Mutations in a nanobody designed against Ypar27

The site on Ypar27, a protein from Gammaproteobacteria, posed a problem of mixed chemistry. A binder had to satisfy the backbone of an exposed strand, cover neighbouring loops that were partly nonpolar, and accommodate both acidic and basic side chains. Any polar group that it shielded from water would need a new partner. All structures and binding changes described here came from computer prediction, and none was measured at the bench.

Target sequence: MGRYDGPHFSTENEDVVSIWVATCPLTEIPDEYFEDNHDENDDTPFNQFSSDFGFGYYDHDLVEANRSENSKATSLTELLQPMSYSQSFLAKATQLADSLQIKESSYIFILYNFKYCQKTTGISESKYMRFLGVFPYVRAS

Starting nanobody sequence: DVQLQESGGGLVQAGGSLRLSCAASGSISSFKQIGWWRQAPGKEREFVARIFRNGITDLADSVKGRFTISIDSAENTLALQMNRLKPEDTAVYYCFAVRRFAYWGQGTQVTVSS

Co-folded model of the target and the binder:
């Protein structure tokens, strides 16, 4: 079998972001956590991050990530605000984060045009990361 | 690994002009966006201007008509031309870029005296 059998969350026709936040200082996350496997075997997830959250594939061109200075946690507003098109999702993301008691983080990881479904995988957290949610965004074109 | 280095800051009287530059250690065309943010003492960092990879520019309302953002491909630098400066423009100006990860420069001080 030369194709990953698990769920695929990439979407062509829906402008959404999926956002994860670190639950620990960035310095505690292994450097290779987000690095692709050299094999590029279709049967395995891209990296440990995708494996931890139950999917195998995402488009690396559609990733944006941000980190706090000196690995000290800072507000999610500070981390999210500079990201592309964030004006269209920042308020909803911070409102959801507040309801989940997530006020700050050291690192965020965003997949654009990727609609993660926690109900499908049953996974909301790994050792290092927590899934925040899925939010619509508006492109500048 | 990306390194961003700002230059061109300084002291200028209100109504004057400054040109900031940001040198990048990799090709500027590789960034999804590159731009400028600023931070005044005691305030949070705020957006100033950026260029997306598709060439679209985005400027904060407070600087529209006064600031111009551009890329010099030959020099691999980002520039911010700041005209009709006001005391309210006083801040540390940071170069900011996103490829896969976000990168910040060290900042350059701009001071506008009245």
């Amino acid at each position: 079998m030369g194709r990953y059998d698990g769920p695929h969350f990439s979407t062509e026709n829906e402008d959404v972001v999926s956002i994860w936040v670190a639950t620990c200082p960035l310095t505690e996350i292994p450097d290779e956590y987000f690095e692709d496997n050299h094999d590029e075997n279709d049967d395995t997830p891209f990296n440990q991050f995708s494996s931890d959250f139950g999917f195998g594939y995402y488009d690396h061109d559609l990733v944006e990530a941000n980190r706090s200075e000196n690995s000290k946690a800072t507000s999610l507003t500070e981390l999210l605000q500079p990201m592309s098109y964030s004006q269209s999702f920042l308020a909803k993301a911070t409102q959801l984060a507040d309801s989940l008691q997530i006020k700050e983080s050291s690192y965020i990881f965003i997949l654009y045009n990727f609609k993660y479904c926690q109900k499908t995988t049953g996974i909301s957290e790994s050792k290092y990361m927590r899934f925040l949610g899925v939010f619509p965004y508006v492109r500048a074109s | 690994d990306v390194q961003l280095q700002e230059s061109g800051g300084g002291l200028v009287q209100a109504g004057g002009s400054l040109r900031l530059s940001c040198a990048a250690s990799g090709s500027i065309s590789s960034f999804k966006q590159i731009g400028w943010w600023r931070q005044a003492p005691g305030k949070e960092r705020e957006f100033v201007a950026r260029i997306f990879r598709n060439g679209i520019t985005d400027l904060a309302d407070s600087v529209k008509g006064r600031f111009t953002i551009s890329i010099d491909s030959a020099e691999n630098t980002l520039a911010l031309q700041m005209n009709r400066l006001k005391p309210e423009d006083t801040a540390v100006y940071y170069c900011f870029a996103v490829r896969r990860f976000a990168y910040w420069g060290q900042g350059t001080q701009v001071t506008v005296s009245s």

In the starting model, the binder's CDR3 loop ran along the target strand, with Arg100 and Ala102 making backbone hydrogen bonds to target Ala65. Binder Trp37, Phe96 and Trp104 gathered around target Pro82, while CDR1 supplied hydrogen bonds and CDR2 lay against target Ser84, Tyr85 and the end of the chain. This design was the first baseline, and a mutant replaced the baseline only by outperforming it in silico.

The A102V mutation in CDR3 sent computed binding sharply down. Alanine had rested against target Asn66 while its backbone paired with target Ala65, and with valine the model found no reliable placement for the binder. A side chain that branches so near the backbone may have crowded that pairing.

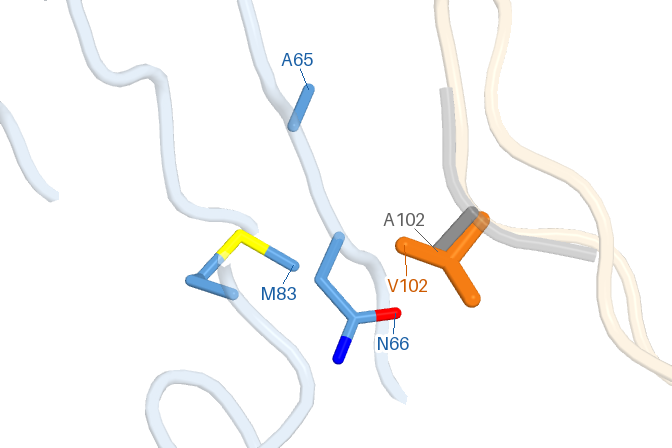
A102V is shown near target Ala65, Asn66 and Met83, with the old side chain in gray, the new one in orange and target residues in blue. In every panel, a dashed line is a polar contact in that particular model; the text counts only contacts that most of the models share.

A102D was predicted to be strongly deleterious. No dependable pose remained to support the contacts with target Ala65 and Asn66. Aspartate added both bulk and a charge, which would be costly to strip of water in a close-fitting spot.

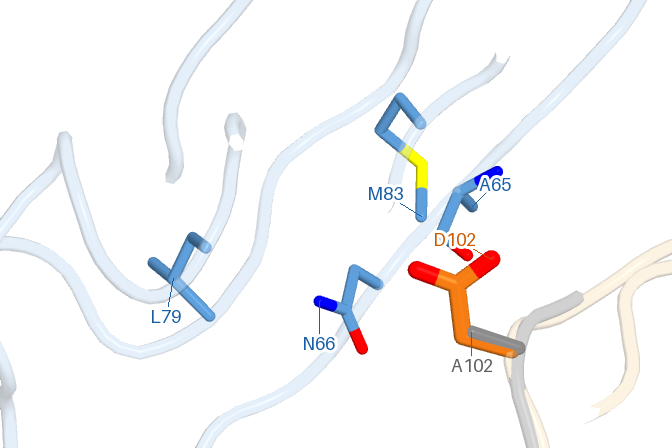
A102D is laid onto the baseline pose beside target Ala65, Asn66, Leu79 and Met83.

F96M, at the base of CDR3, made the nanobody much less likely to bind, by the model. Phenylalanine had lain against target Pro82, whereas the mutant's position on the target was uncertain. Aromatic rings pack well on proline, and flexible methionine probably could not supply the same flat surface.

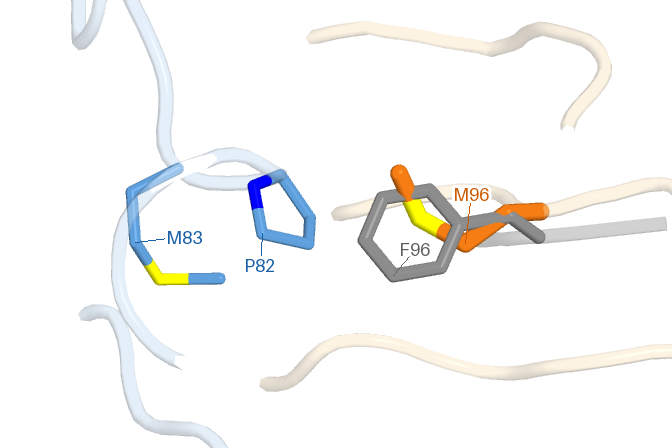
F96M is shown with target Pro82 and Met83.

In CDR1, Q33V underperformed by a wide margin in silico. Glutamine had hydrogen-bonded to target Ser84 and the backbone of target Pro82. The valine side chain can make no such bonds, a plausible reason why the binder no longer settled into a clear pose.

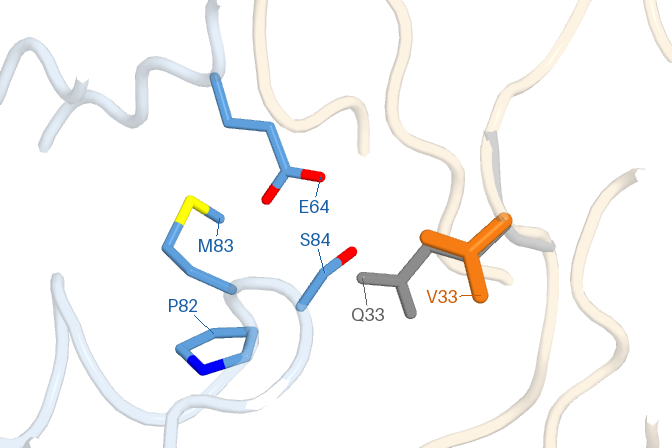
Q33V is overlaid on the baseline pose with target Glu64, Pro82, Met83 and Ser84.

A102M was expected to hurt binding severely. Alanine's fit against target Ala65 and Asn66 gave way to an ill-defined complex. Methionine is uncharged and unbranched, so this result suggested that size itself was the difficulty at this position.

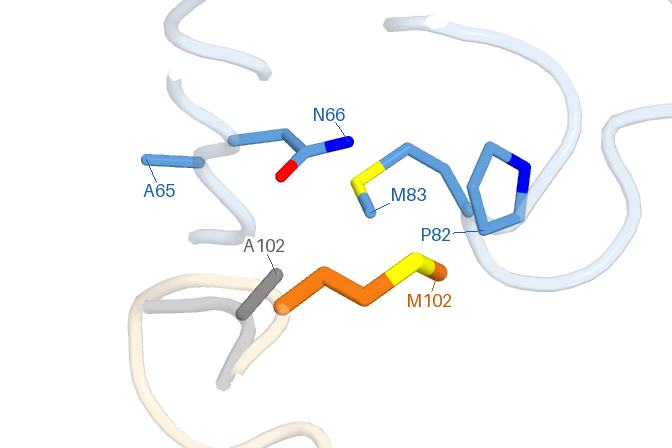
A102M is placed on the baseline pose among target Ala65, Asn66, Pro82 and Met83.

With F52D in CDR2, computed binding fell steeply. The phenyl ring had covered target Ser84 and Tyr85, and the mutant could not be placed with any certainty. Aspartate presumably gave up that broad packing surface while bringing a charge to a patch with no obvious partner for it.

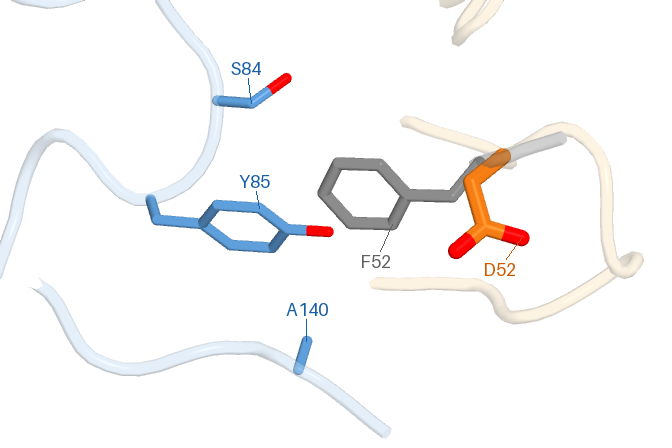
F52D is superimposed on the baseline pose near target Ser84, Tyr85 and Ala140.

I56W, also in CDR2, was predicted to be deleterious, though less so than the preceding mutations. Isoleucine had touched Ala140 and Ser141 at the end of the target chain. The large indole may have been hard to fit there, but the mutant's pose was too uncertain to show a cause.

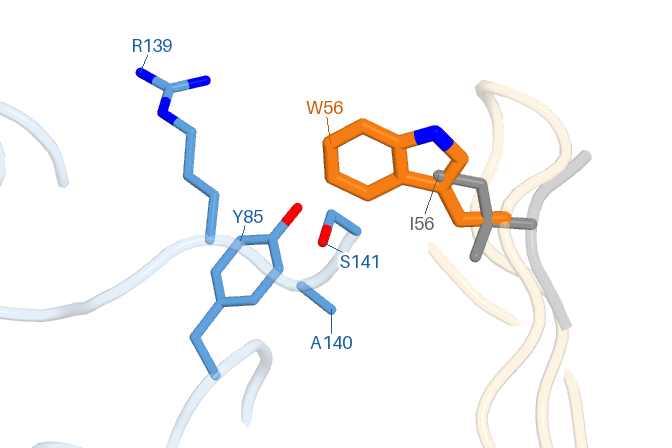
I56W appears with target Tyr85, Arg139, Ala140 and Ser141.

The CDR3 mutant V98P underperformed the baseline in silico. Proline kept valine's contact with target Glu64 and added one with target Met83. New backbone hydrogen bonds joined binder Pro98 and Arg99 to target Ala65, and binder Phe96 reached target Asn66. However, binder Lys32 lost its packing against target Asp61 and its hydrogen bonds to the backbone of target Asp61 and Val63, while binder Asp1 came close to the like charge of target Glu35. Proline's rigid ring may have shifted the binder, gaining local contacts at a greater cost elsewhere.

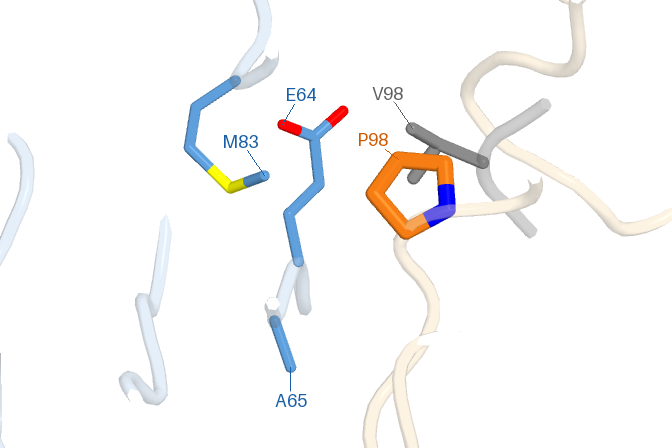
V98P is shown beside target Glu64, Ala65 and Met83.

F101R, further along CDR3, left the nanobody far less likely to bind, by the model. Phenylalanine had leaned on target Ala65 and Tyr107, and no trustworthy pose emerged with arginine. Target Arg67 lay nearby, making repulsion between positive charges a reasonable explanation.

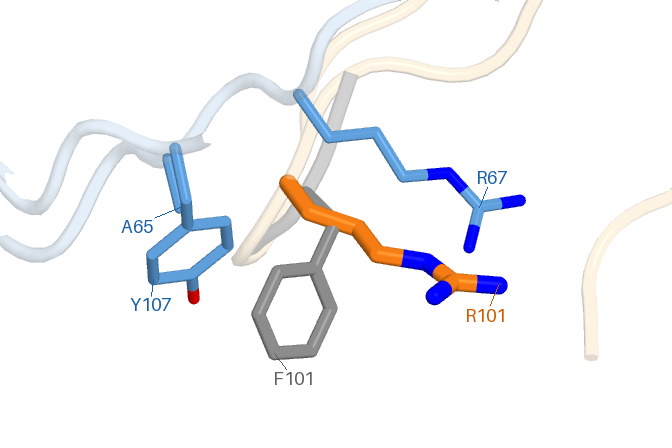
F101R is drawn with target Ala65, Arg67 and Tyr107.

V98N lowered computed binding greatly. Valine had packed against target Glu64, but with asparagine the arrangement of the complex was unresolved. A polar amide was probably a poor substitute for a branched hydrocarbon that both packs well and favors an extended backbone.

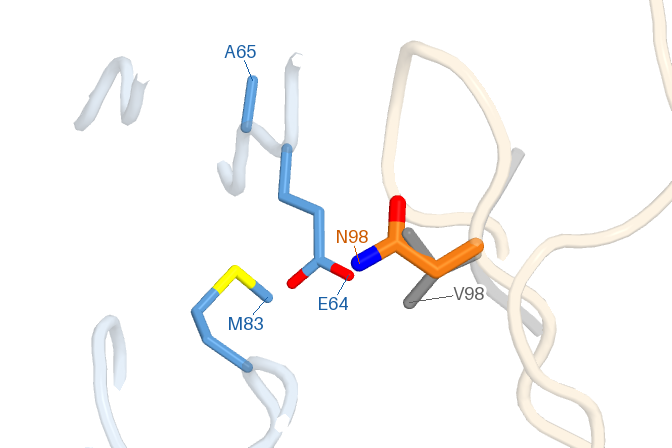
V98N appears alongside target Glu64, Ala65 and Met83.

R100L in CDR3 was predicted to be highly deleterious. Arginine had lain along target His60 and Val63, with its backbone bonded to target Ala65, and the mutant had no convincing pose. Leucine could in principle make the same backbone bond, so the loss pointed to the side chain, perhaps its reach or its positive charge near target Glu35.

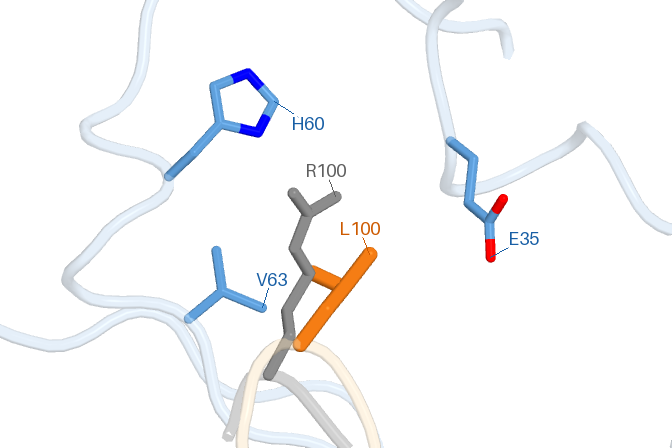
R100L is shown with target Glu35, His60 and Val63.

The A102H mutant fell far short of the baseline in silico. Where alanine had sat against target Ala65 and Asn66, histidine left the binding geometry in doubt. Branched, acidic, flexible and aromatic replacements had now all fared alike, consistent with room for little more than a methyl group.

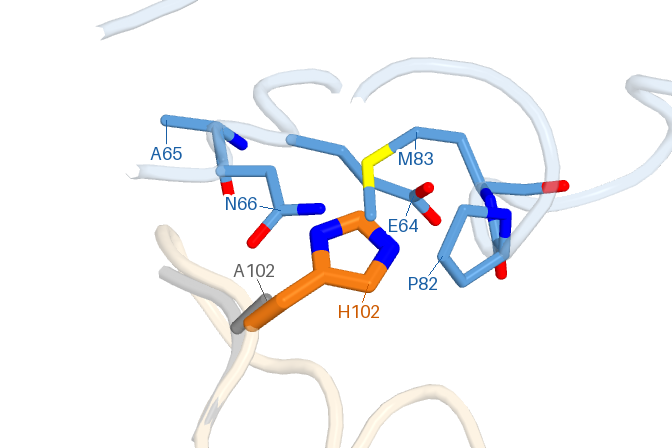
A102H is laid onto the baseline pose with target Glu64, Ala65, Asn66, Pro82 and Met83.

F96V was expected to hurt a great deal. It removed the ring that had met target Pro82, and the model could no longer position the binder reliably. Together with the methionine result, this suggested that the position needed the size or shape of the ring as well as its hydrophobicity.

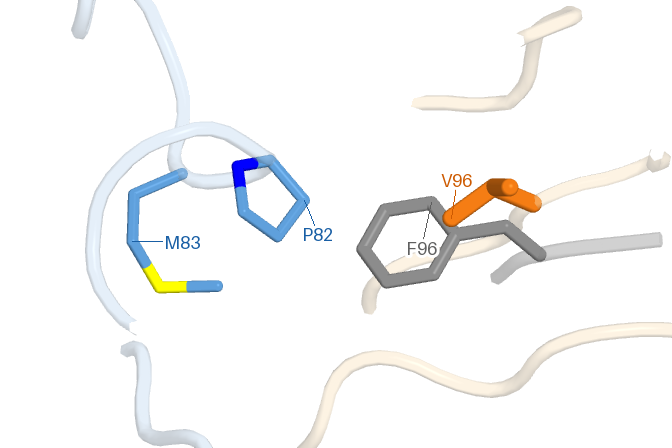
F96V is drawn next to target Pro82 and Met83.

V98I raised computed binding. Isoleucine preserved the contact with target Glu64 and extended to target Met83, although binder Trp104 lost its contact with target Pro82 in this model. Proline had also reached Met83, so that contact alone was no guarantee of a gain. Isoleucine probably succeeded by adding nonpolar surface while keeping valine's branching and backbone preferences. This mutant became the baseline.

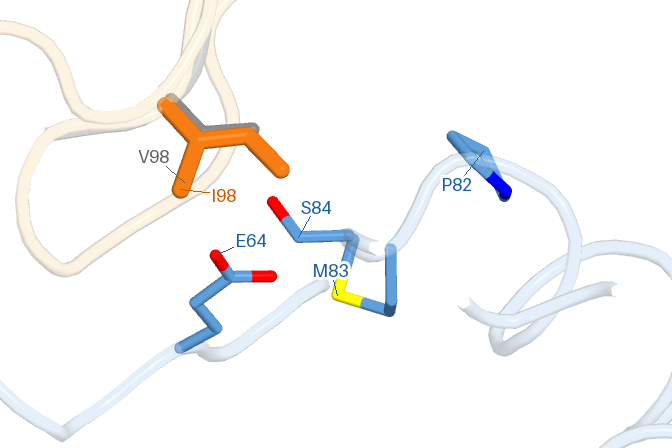
V98I is shown among target Glu64, Pro82, Met83 and Ser84.

F101E, made on the V98I baseline, was predicted to be beneficial. Phenylalanine had offered only packing against target Ala65 and Tyr107. Glutamate gave up the Ala65 contact but stayed against Tyr107, hydrogen-bonded to it and formed a salt bridge with target Arg67. A carboxylate appeared to complement this basic, polar patch, in keeping with the earlier result for arginine. The baseline now carried V98I and F101E.

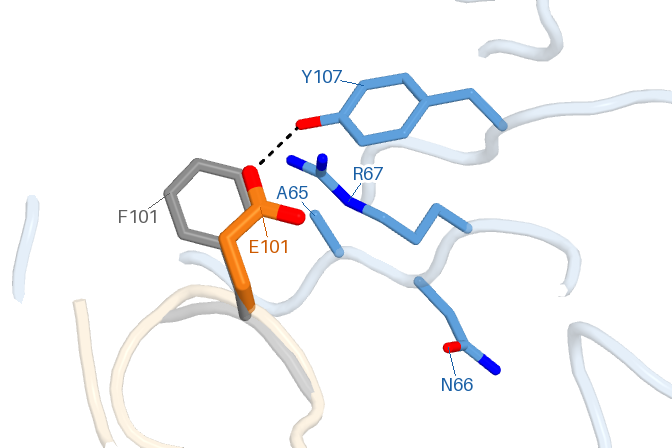
F101E appears with target Ala65, Asn66, Arg67 and Tyr107.

Reversing that charge with E101K drove computed binding far down. The salt bridge to target Arg67 and the contacts with target Tyr107 disappeared, and lysine only grazed target Ala65. Farther away, binder Phe52 came off target Ser84, and binder Arg53 lost a salt bridge that it made with target Asp61 in the baseline. Repulsion from target Arg67 may have disturbed the wider interface. Glu101 was retained in the binder.

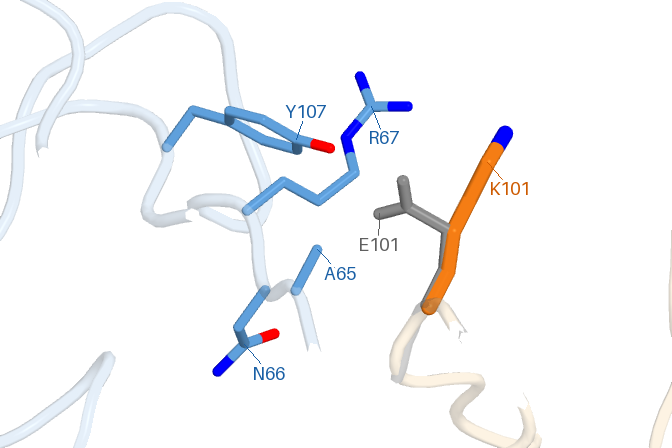
E101K is drawn beside target Ala65, Asn66, Arg67 and Tyr107.

K32Y in CDR1 made binding less likely, by the model. In the baseline, lysine hydrogen-bonded to the backbone of target Asp61 and Val63 and lay against target Asp61, Leu62 and Glu64. Tyrosine kept only the packing on Asp61 and bonded instead to the backbone of target His60. A flexible chain ending in an ammonium group seemed better suited to these backbone carbonyls and their acidic surroundings than a rigid phenol, and the lysine stayed.

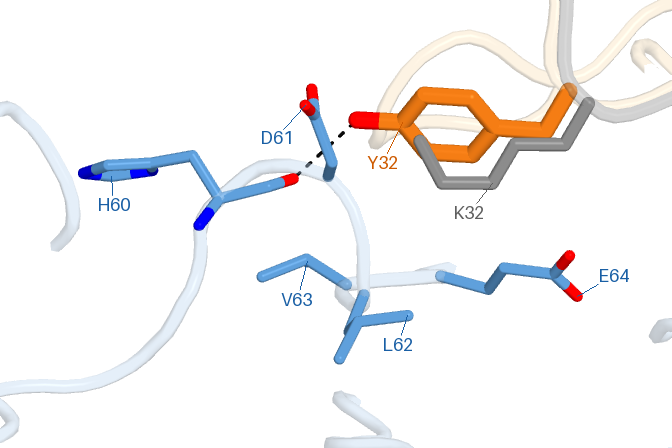
K32Y is shown with target His60, Asp61, Leu62, Val63 and Glu64.

The CDR2 mutant F52Y outperformed the baseline in silico. Tyrosine maintained the ring's packing against target Ser84 and Tyr85, reached target Ala140 and made a hydrogen bond to the backbone of target Tyr85. Unlike aspartate, it introduced a polar group while keeping the aromatic surface, which probably explained the difference. The mutation was carried forward.

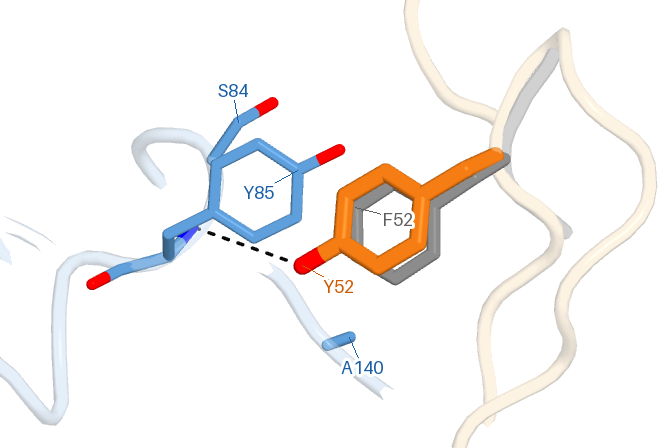
F52Y appears beside target Ser84, Tyr85 and Ala140.

The best design overall combined F52Y, V98I and F101E. Its interface was modelled with confidence, and it was predicted to be far more likely to bind than the starting nanobody.

Final nanobody sequence: DVQLQESGGGLVQAGGSLRLSCAASGSISSFKQIGWWRQAPGKEREFVARIYRNGITDLADSVKGRFTISIDSAENTLALQMNRLKPEDTAVYYCFAIRREAYWGQGTQVTVSS

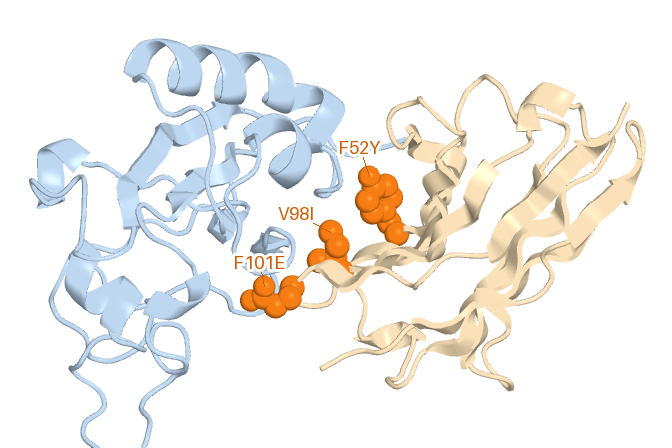
The whole final complex is shown with the target in pale blue, the binder in pale orange and the side chains changed by F52Y, V98I and F101E as orange spheres.

Taken together, the predictions favored a binder whose CDR3 backbone paired with target Ala65, with a very small side chain at position 102 and a branched hydrophobic one at 98, where isoleucine was the best of those tried. They favored matched charges beside that pairing: binder Glu101 facing target Arg67 and Tyr107, and binder Arg100, which formed a salt bridge with target Glu35 in the final model. Aromatic rings were preferred over the neighbouring target loop, with binder Phe96 on target Pro82 and binder Tyr52 on target Ser84 and Tyr85. In CDR1, Lys32 and Gln33 provided side-chain hydrogen bonds to the target backbone. The final model also placed binder Trp37 and Trp104 against target Pro82 and paired binder Arg53 with target Asp61, although no mutation tested those residues.

The predictions argued against enlarging binder Ala102, putting a positive charge at 101, or using proline or asparagine at 98. They also disfavored removing the ring at 52 or 96, placing tryptophan at 56, and exchanging the long polar side chains at 32, 33 and 100 for more hydrophobic ones. Each favored mutation kept a contact that the position already made and added chemistry suited to an adjacent target residue.